The site on this glyoxalase from Amycolatopsis is largely apolar, with aromatic and aliphatic side chains spread over strands, loops and helices, but it also carries charged groups. A binder has to cover the greasy surface closely without stranding those charges or crowding them with like ones. The starting design is a helical minibinder of 68 residues. All structures and binding outcomes here are predictions, with no measurements behind them.

Target sequence: MTILKTYARLWADDLDGTLPVLRELTGEEPHLRLAFERVELGAIGDFLVIAGPAAERAKYAHASATVLVDDLDEAEATLEASGATITTAKTAGPTGRFLYARHAGGAEAEYVEWTPDLVRRILG

Starting binder: MPLFSLIVVAFALIAQEIKEKYENGEITPEEREEYLKFLEESRDFFLKNGDVEFSAMFFSLYEKVKNQ

Computed backbone of the complex, before any changes:
Amino acid sequence: MTILKTYARLWADDLDGTLPVLRELTGEEPHLRLAFERVELGAIGDFLVIAGPAAERAKYAHASATVLVDDLDEAEATLEASGATITTAKTAGPTGRFLYARHAGGAEAEYVEWTPDLVRRILG
Amino acid sequence: MPLFSLIVVAFALIAQEIKEKYENGEITPEEREEYLKFLEESRDFFLKNGDVEFSAMFFSLYEKVKNQ
């Protein structure tokens, strides 16, 4: 099992207020910017910015990171063996599978396995 | 309940690619079949999970691609 990419989640009122400084810090342009539900999502470097009204973005604040892996079954086994708790069960859709886990000590992260084609398309 | 907000980034990126190719007339016959399957499955996924607005977006794009 390999971690392909880790996004640190950031929360903001809007993307236009946050992306400029992240451009300067990373030296990169956003590779993703889109609206979903009542929030906007922006990905730049290793940051995933979740922007919107405080009540709406708070729905996603329980997790601090999104971790892309090449084998979610192996990731799940490793997490459980380490004493982490699966807080959202492994769920499959047409783009891949995901789960949420809370690590010992309280940190929660999303673990995602995209299809190989999507990994290539999104990460290059 | 938006349980899948960050997993759905991939849905939005693929939909954007399909829309751009549709607008430019660049969808090949092989891609067309793959895109229609994806769009239908995505519509069904979001409908099952209670996101009527995203479900409708994928169905609208499905209809455009199907009629091209």

At the start, the binder's first helix lies against target residues including L32, F36, T95 and F98. Its second helix meets the target loop around P94, and its third reaches F36. Mutations are always in the binder, and each mutant is compared with the baseline, the best design so far.

## Mutant 1: F4→L

Put simply, F4→L is predicted to leave the binder sticking just as before. F4, in the binder's N-terminal loop, only grazes target F98 at this stage. The leucine mutant has no reliable pose, so contacts cannot explain the tie. F4 stays.

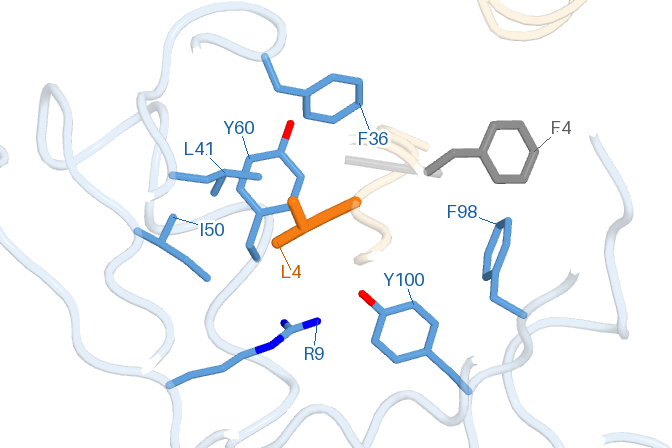
F4→L near target F36, Y60 and F98, with the old side chain gray, the new one orange and target residues blue. In every panel, a dashed line is a polar contact in that particular model; a bond that most other predictions lack is treated as absent in the text.

## Mutant 2: D51→N

Against the baseline, D51→N likely ties on binding. Binder D51 sits in a loop, close to the like charge of target E37. Asparagine replaces that pairing with a hydrogen bond, which is chemically reasonable but brings no evident gain. D51 is retained.

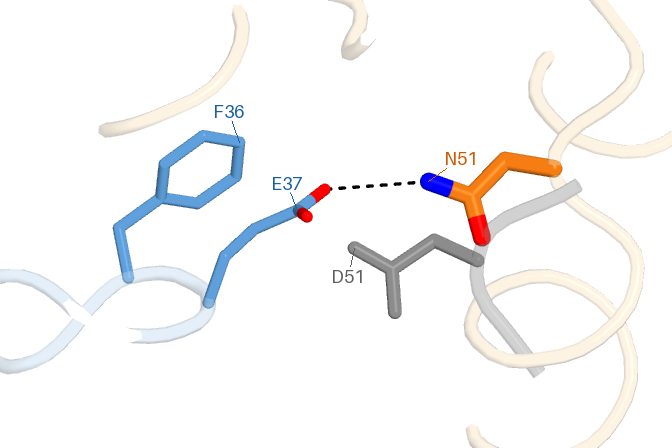
D51→N beside target F36 and E37.

## Mutant 3: S42→A

Modelling S42→A suggests unchanged binding. The serine, on the binder's second helix, makes only glancing contact with target P94, and alanine has no consistent partner. There seems to be little here to lose, and the baseline stands.

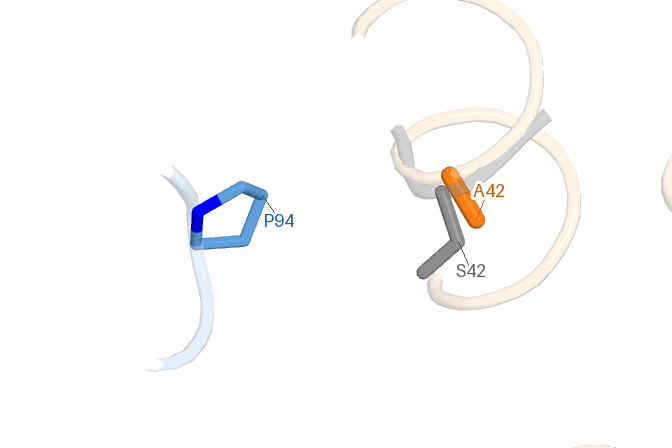
S42→A beside target P94.

## Mutant 4: I7→M

I7→M, when placed in the baseline, leaves predicted binding where it was. On the binder's first helix, I7 rests against target R97 and F98. Methionine keeps both, adds T95 and G96, and makes a backbone hydrogen bond to T95. The wider contact earns nothing, and the mutation is not kept.

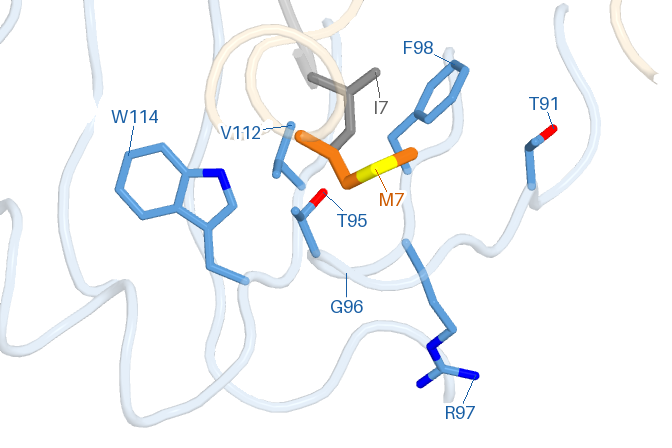
I7→M with target T95, G96, R97 and F98.

## Mutant 5: M1→S/F54→K

M1→S/F54→K is probably tighter than the baseline, by prediction. At the binder's N-terminus, methionine has no lasting contact and serine just brushes target Y60. On the third helix, F54 lies against target F36, whereas lysine forms a salt bridge with target E37. That charge pair is a plausible cause, though this mutant alone cannot separate the two mutations. Both enter the baseline.

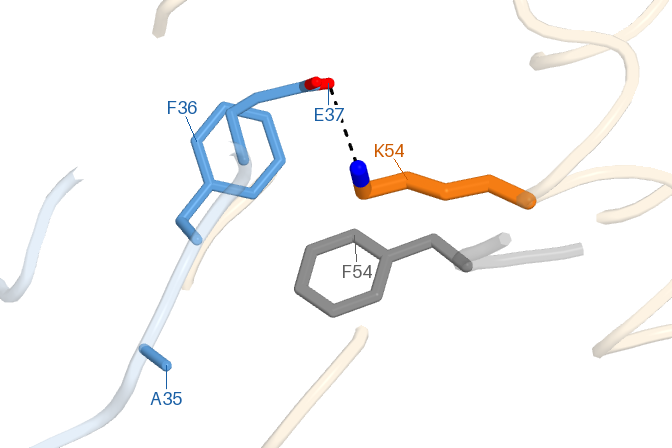
F54→K beside target F36 and E37.

## Mutant 6: K54→F

Put simply, K54→F is expected to make the binder stick less tightly. Phenylalanine returns to target F36, and the salt bridge to E37 disappears. Because binder S1 is still present, this reversal isolates position 54 and suggests that pairing with the acid is worth more than the aromatic contact. K54 stays.

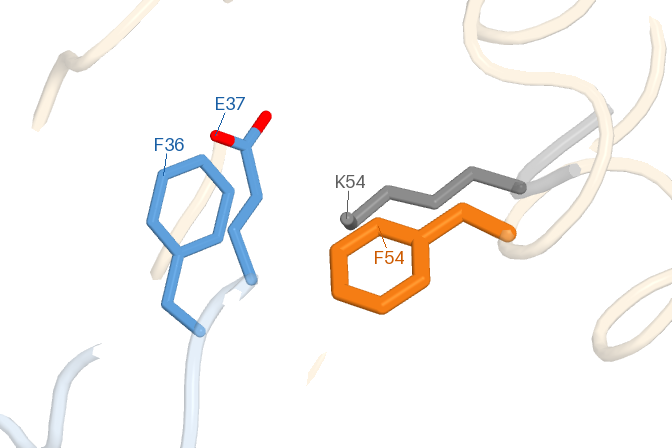
K54→F beside target F36 and E37.

## Mutant 7: L6→V

Against the baseline, L6→V likely loses on binding. In the baseline model, L6 on the binder's first helix nestles among target Y7, L48, T66, V112 and W114, with backbone hydrogen bonds to E110 and W114. Valine keeps only the packing on T66 and W114 and the bond to E110. It appears too short to fill this mostly apolar pocket, so L6 remains.

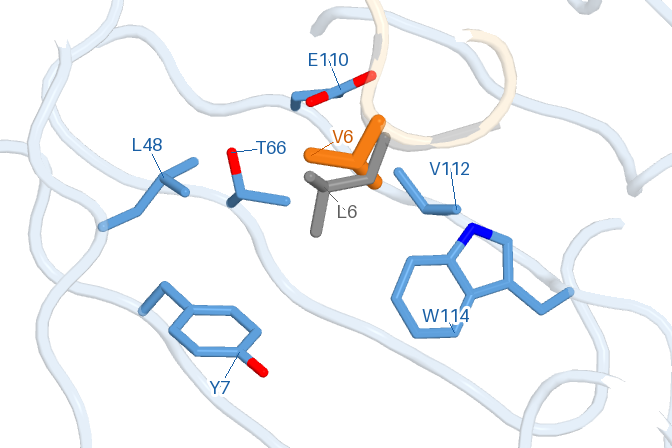
L6→V among target Y7, L48, T66, E110, V112 and W114.

## Mutant 8: L13→F

Modelling L13→F suggests no change in binding. L13, further along the binder's first helix, touches target L32 and I122. Phenylalanine keeps these and reaches R121, while binder S1 picks up contact with target F36 and a hydrogen bond to E37. The larger ring seems to fit without being needed, and the baseline is unchanged.

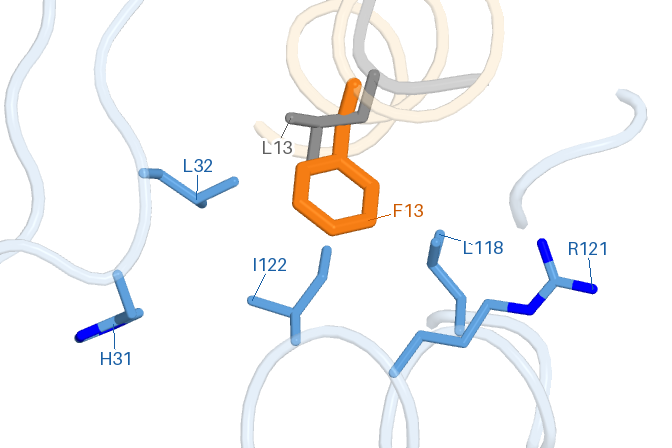
L13→F with target L32, R121 and I122.

## Mutant 9: I14→S/D51→N

I14→S/D51→N, when placed in the baseline, shifts predicted binding very unfavorably. Binder I14, on the first helix, lies against target L118, and binder D51 is near target E37. The mutant cannot be placed with confidence, so its contacts are unknown. D51→N was neutral on the earlier baseline, which casts suspicion on the loss of the apolar isoleucine, but I14→S is not tested alone. Neither mutation is kept.

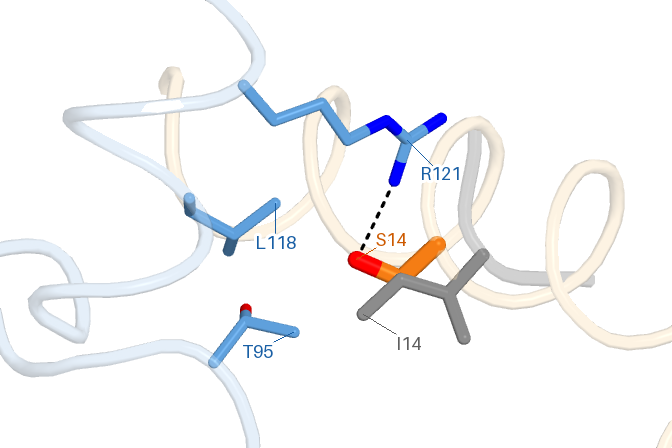
I14→S near target T95, L118 and R121.

## Mutant 10: D51→M/K54→F

D51→M/K54→F is probably looser than the baseline in the model. Methionine removes the binder's negative charge near target E37 and settles against target F36. Phenylalanine gives up the salt bridge to E37 and finds no stable partner. K54→F is already unfavorable alone, and the methionine evidently does not make up for it. Both mutations are dropped.

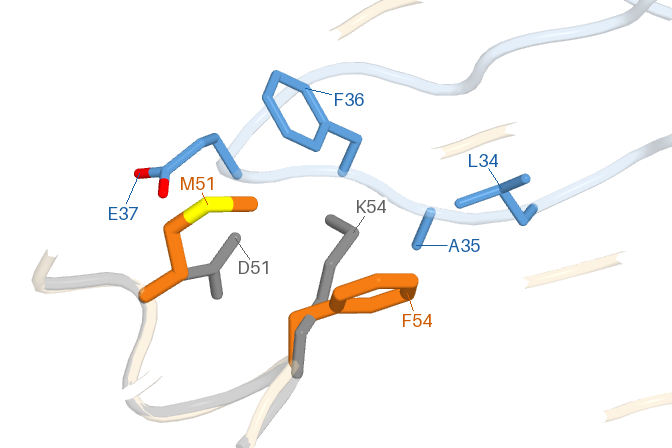
D51→M/K54→F near target F36 and E37, with the old binder laid onto the new pose.

## Mutant 11: I7→V

Put simply, I7→V is predicted to make the binder stick much more tightly. Valine preserves isoleucine's backbone hydrogen bond to target T95 and its packing against G96, R97 and F98, and now packs against T95 too. Elsewhere, binder V9 gains target F36, while binder L6 loses target V112 and binder F38 loses target T95.

These modest shifts do not account for so large a gain. Since the longer methionine only tied with isoleucine, one possibility is that a shorter side chain lets the helix seat better. V7 joins the baseline.

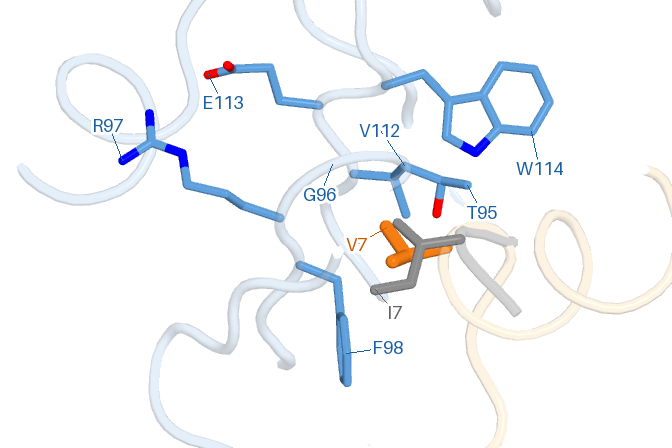
I7→V with target T95, G96, R97 and F98.

## Mutant 12: V8→T

Against the baseline, V8→T likely loses on binding by a wide margin. Both residues, on the binder's first helix, lie against target F36, so the contacts alone offer no explanation. Threonine has nearly the shape of valine but swaps a methyl for a hydroxyl, which may be costly to bury against an aromatic ring without a hydrogen-bond partner. V8 stays.

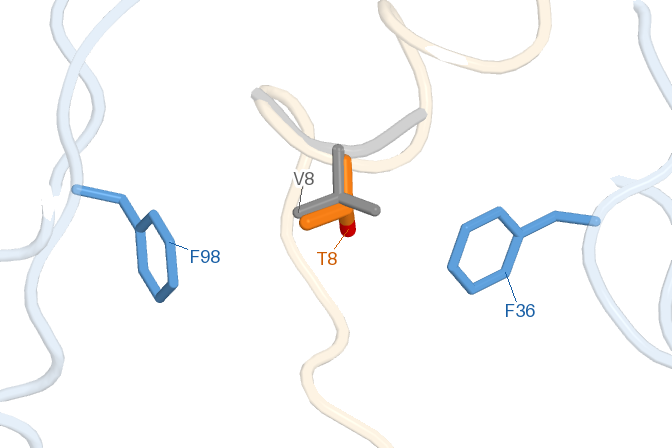
V8→T with target F36 and F98.

## Mutant 13: F11→M

Modelling F11→M suggests much better binding. Both side chains extend from the binder's first helix to target P94 and T95. With methionine, binder L6 regains target V112 and binder K54 adds packing against target F36. A flexible chain may follow the target loop better than a rigid ring and let the rest of the binder settle, although the local partners are the same. M11 is carried forward.

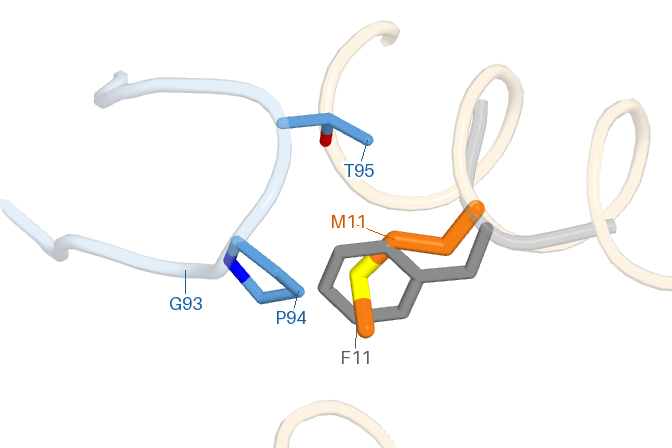
F11→M with target G93, P94 and T95.

## Mutant 14: L13→H

L13→H, when placed in the baseline, leaves expected binding about where it was. Histidine touches target L32 just as leucine does, and binder L6 gains contact with target L48. With both phenylalanine and the more polar histidine tolerated, position 13 appears undemanding. L13 is retained.

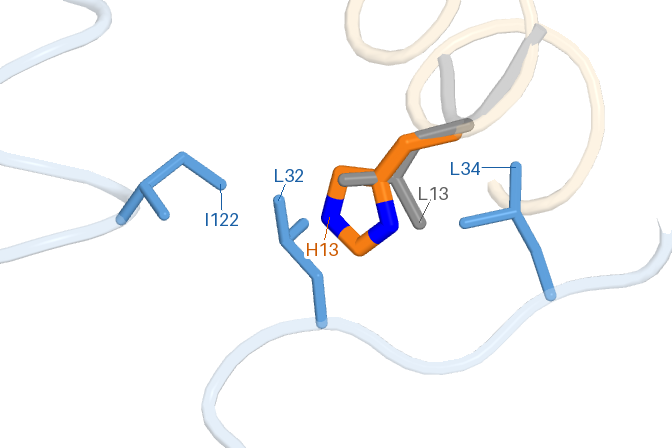
L13→H with target L32, L34 and I122.

## Mutant 15: E41→S

E41→S is probably indistinguishable from the baseline in predicted binding. On the binder's second helix, glutamate only skims target P94, while serine sits against it. Proline offers no charge to pair with, which may be why the acid is dispensable. The baseline keeps E41.

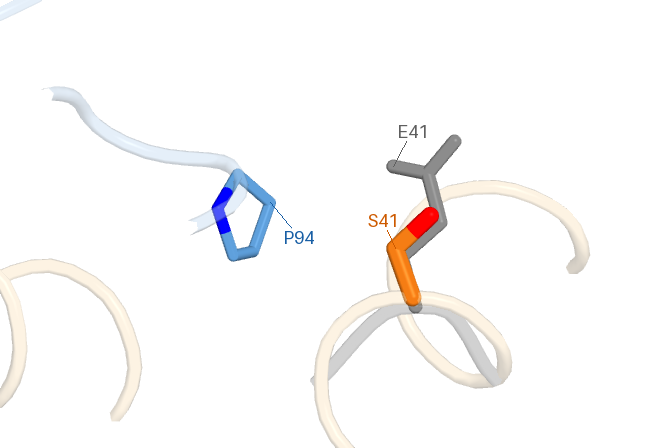
E41→S beside target P94.

## Mutant 16: K54→R

Put simply, K54→R is expected to leave the binder sticking as before. Like lysine, arginine lies against target F36 and E37 and forms the salt bridge with E37. Binder V9 also gains target L32. The tie fits a preference for a long, positively charged side chain of either kind. K54 stays.

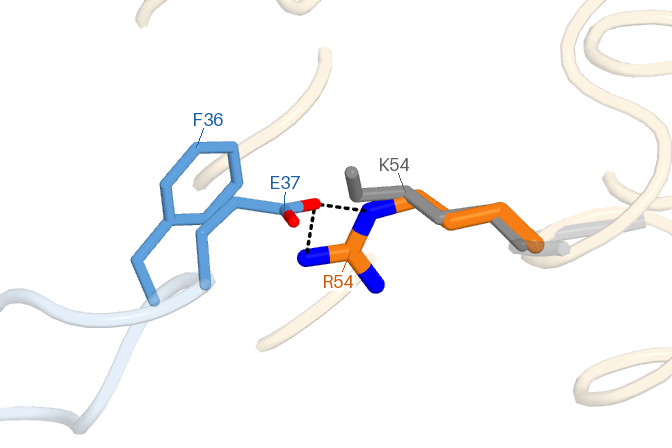
K54→R beside target F36 and E37.

## What the target favors

The best design is mutant 13, which carries M1→S/I7→V/F11→M/F54→K. It is predicted to bind far better than the start, and its interface is modelled with confidence.

Final binder: SPLFSLVVVAMALIAQEIKEKYENGEITPEEREEYLKFLEESRDFFLKNGDVEKSAMFFSLYEKVKNQ

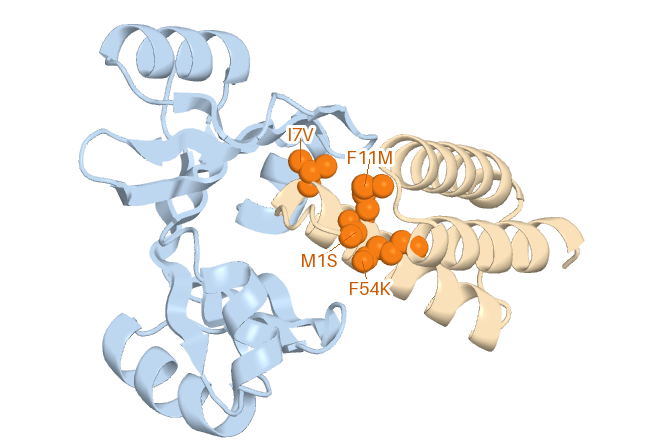
The final complex, with the target pale blue, the binder pale orange and side chains that differ from the start as orange spheres.

The predictions favor a closely fitted, apolar first helix. Binder position 6 prefers leucine to valine in the pocket formed by target Y7, T66, V112 and W114. Position 7 prefers compact valine against target G96, R97 and F98, position 8 an apolar side chain on target F36, and position 11 methionine over phenylalanine on target P94 and T95. On the third helix, position 54 favors lysine or arginine to pair with target E37.

Other contacts support the final model, though the mutants do not establish their worth. Binder F4 now lies among target R9, F36, L41, I50 and Y60, binder F45 covers target T91 to P94, and binder E17 forms a salt bridge with target R121. Binder positions 13, 41 and 42 tolerate the substitutions tried, and neutralizing D51 alone brings no predicted gain.

The predictions argue against shortening L6, putting a hydroxyl at position 8, trading the charge at 54 for an aromatic ring and, less certainly, replacing I14 with a small polar residue. Extra contacts alone are a poor guide here, since both large predicted gains come from smaller or slimmer side chains that keep nearly the same partners.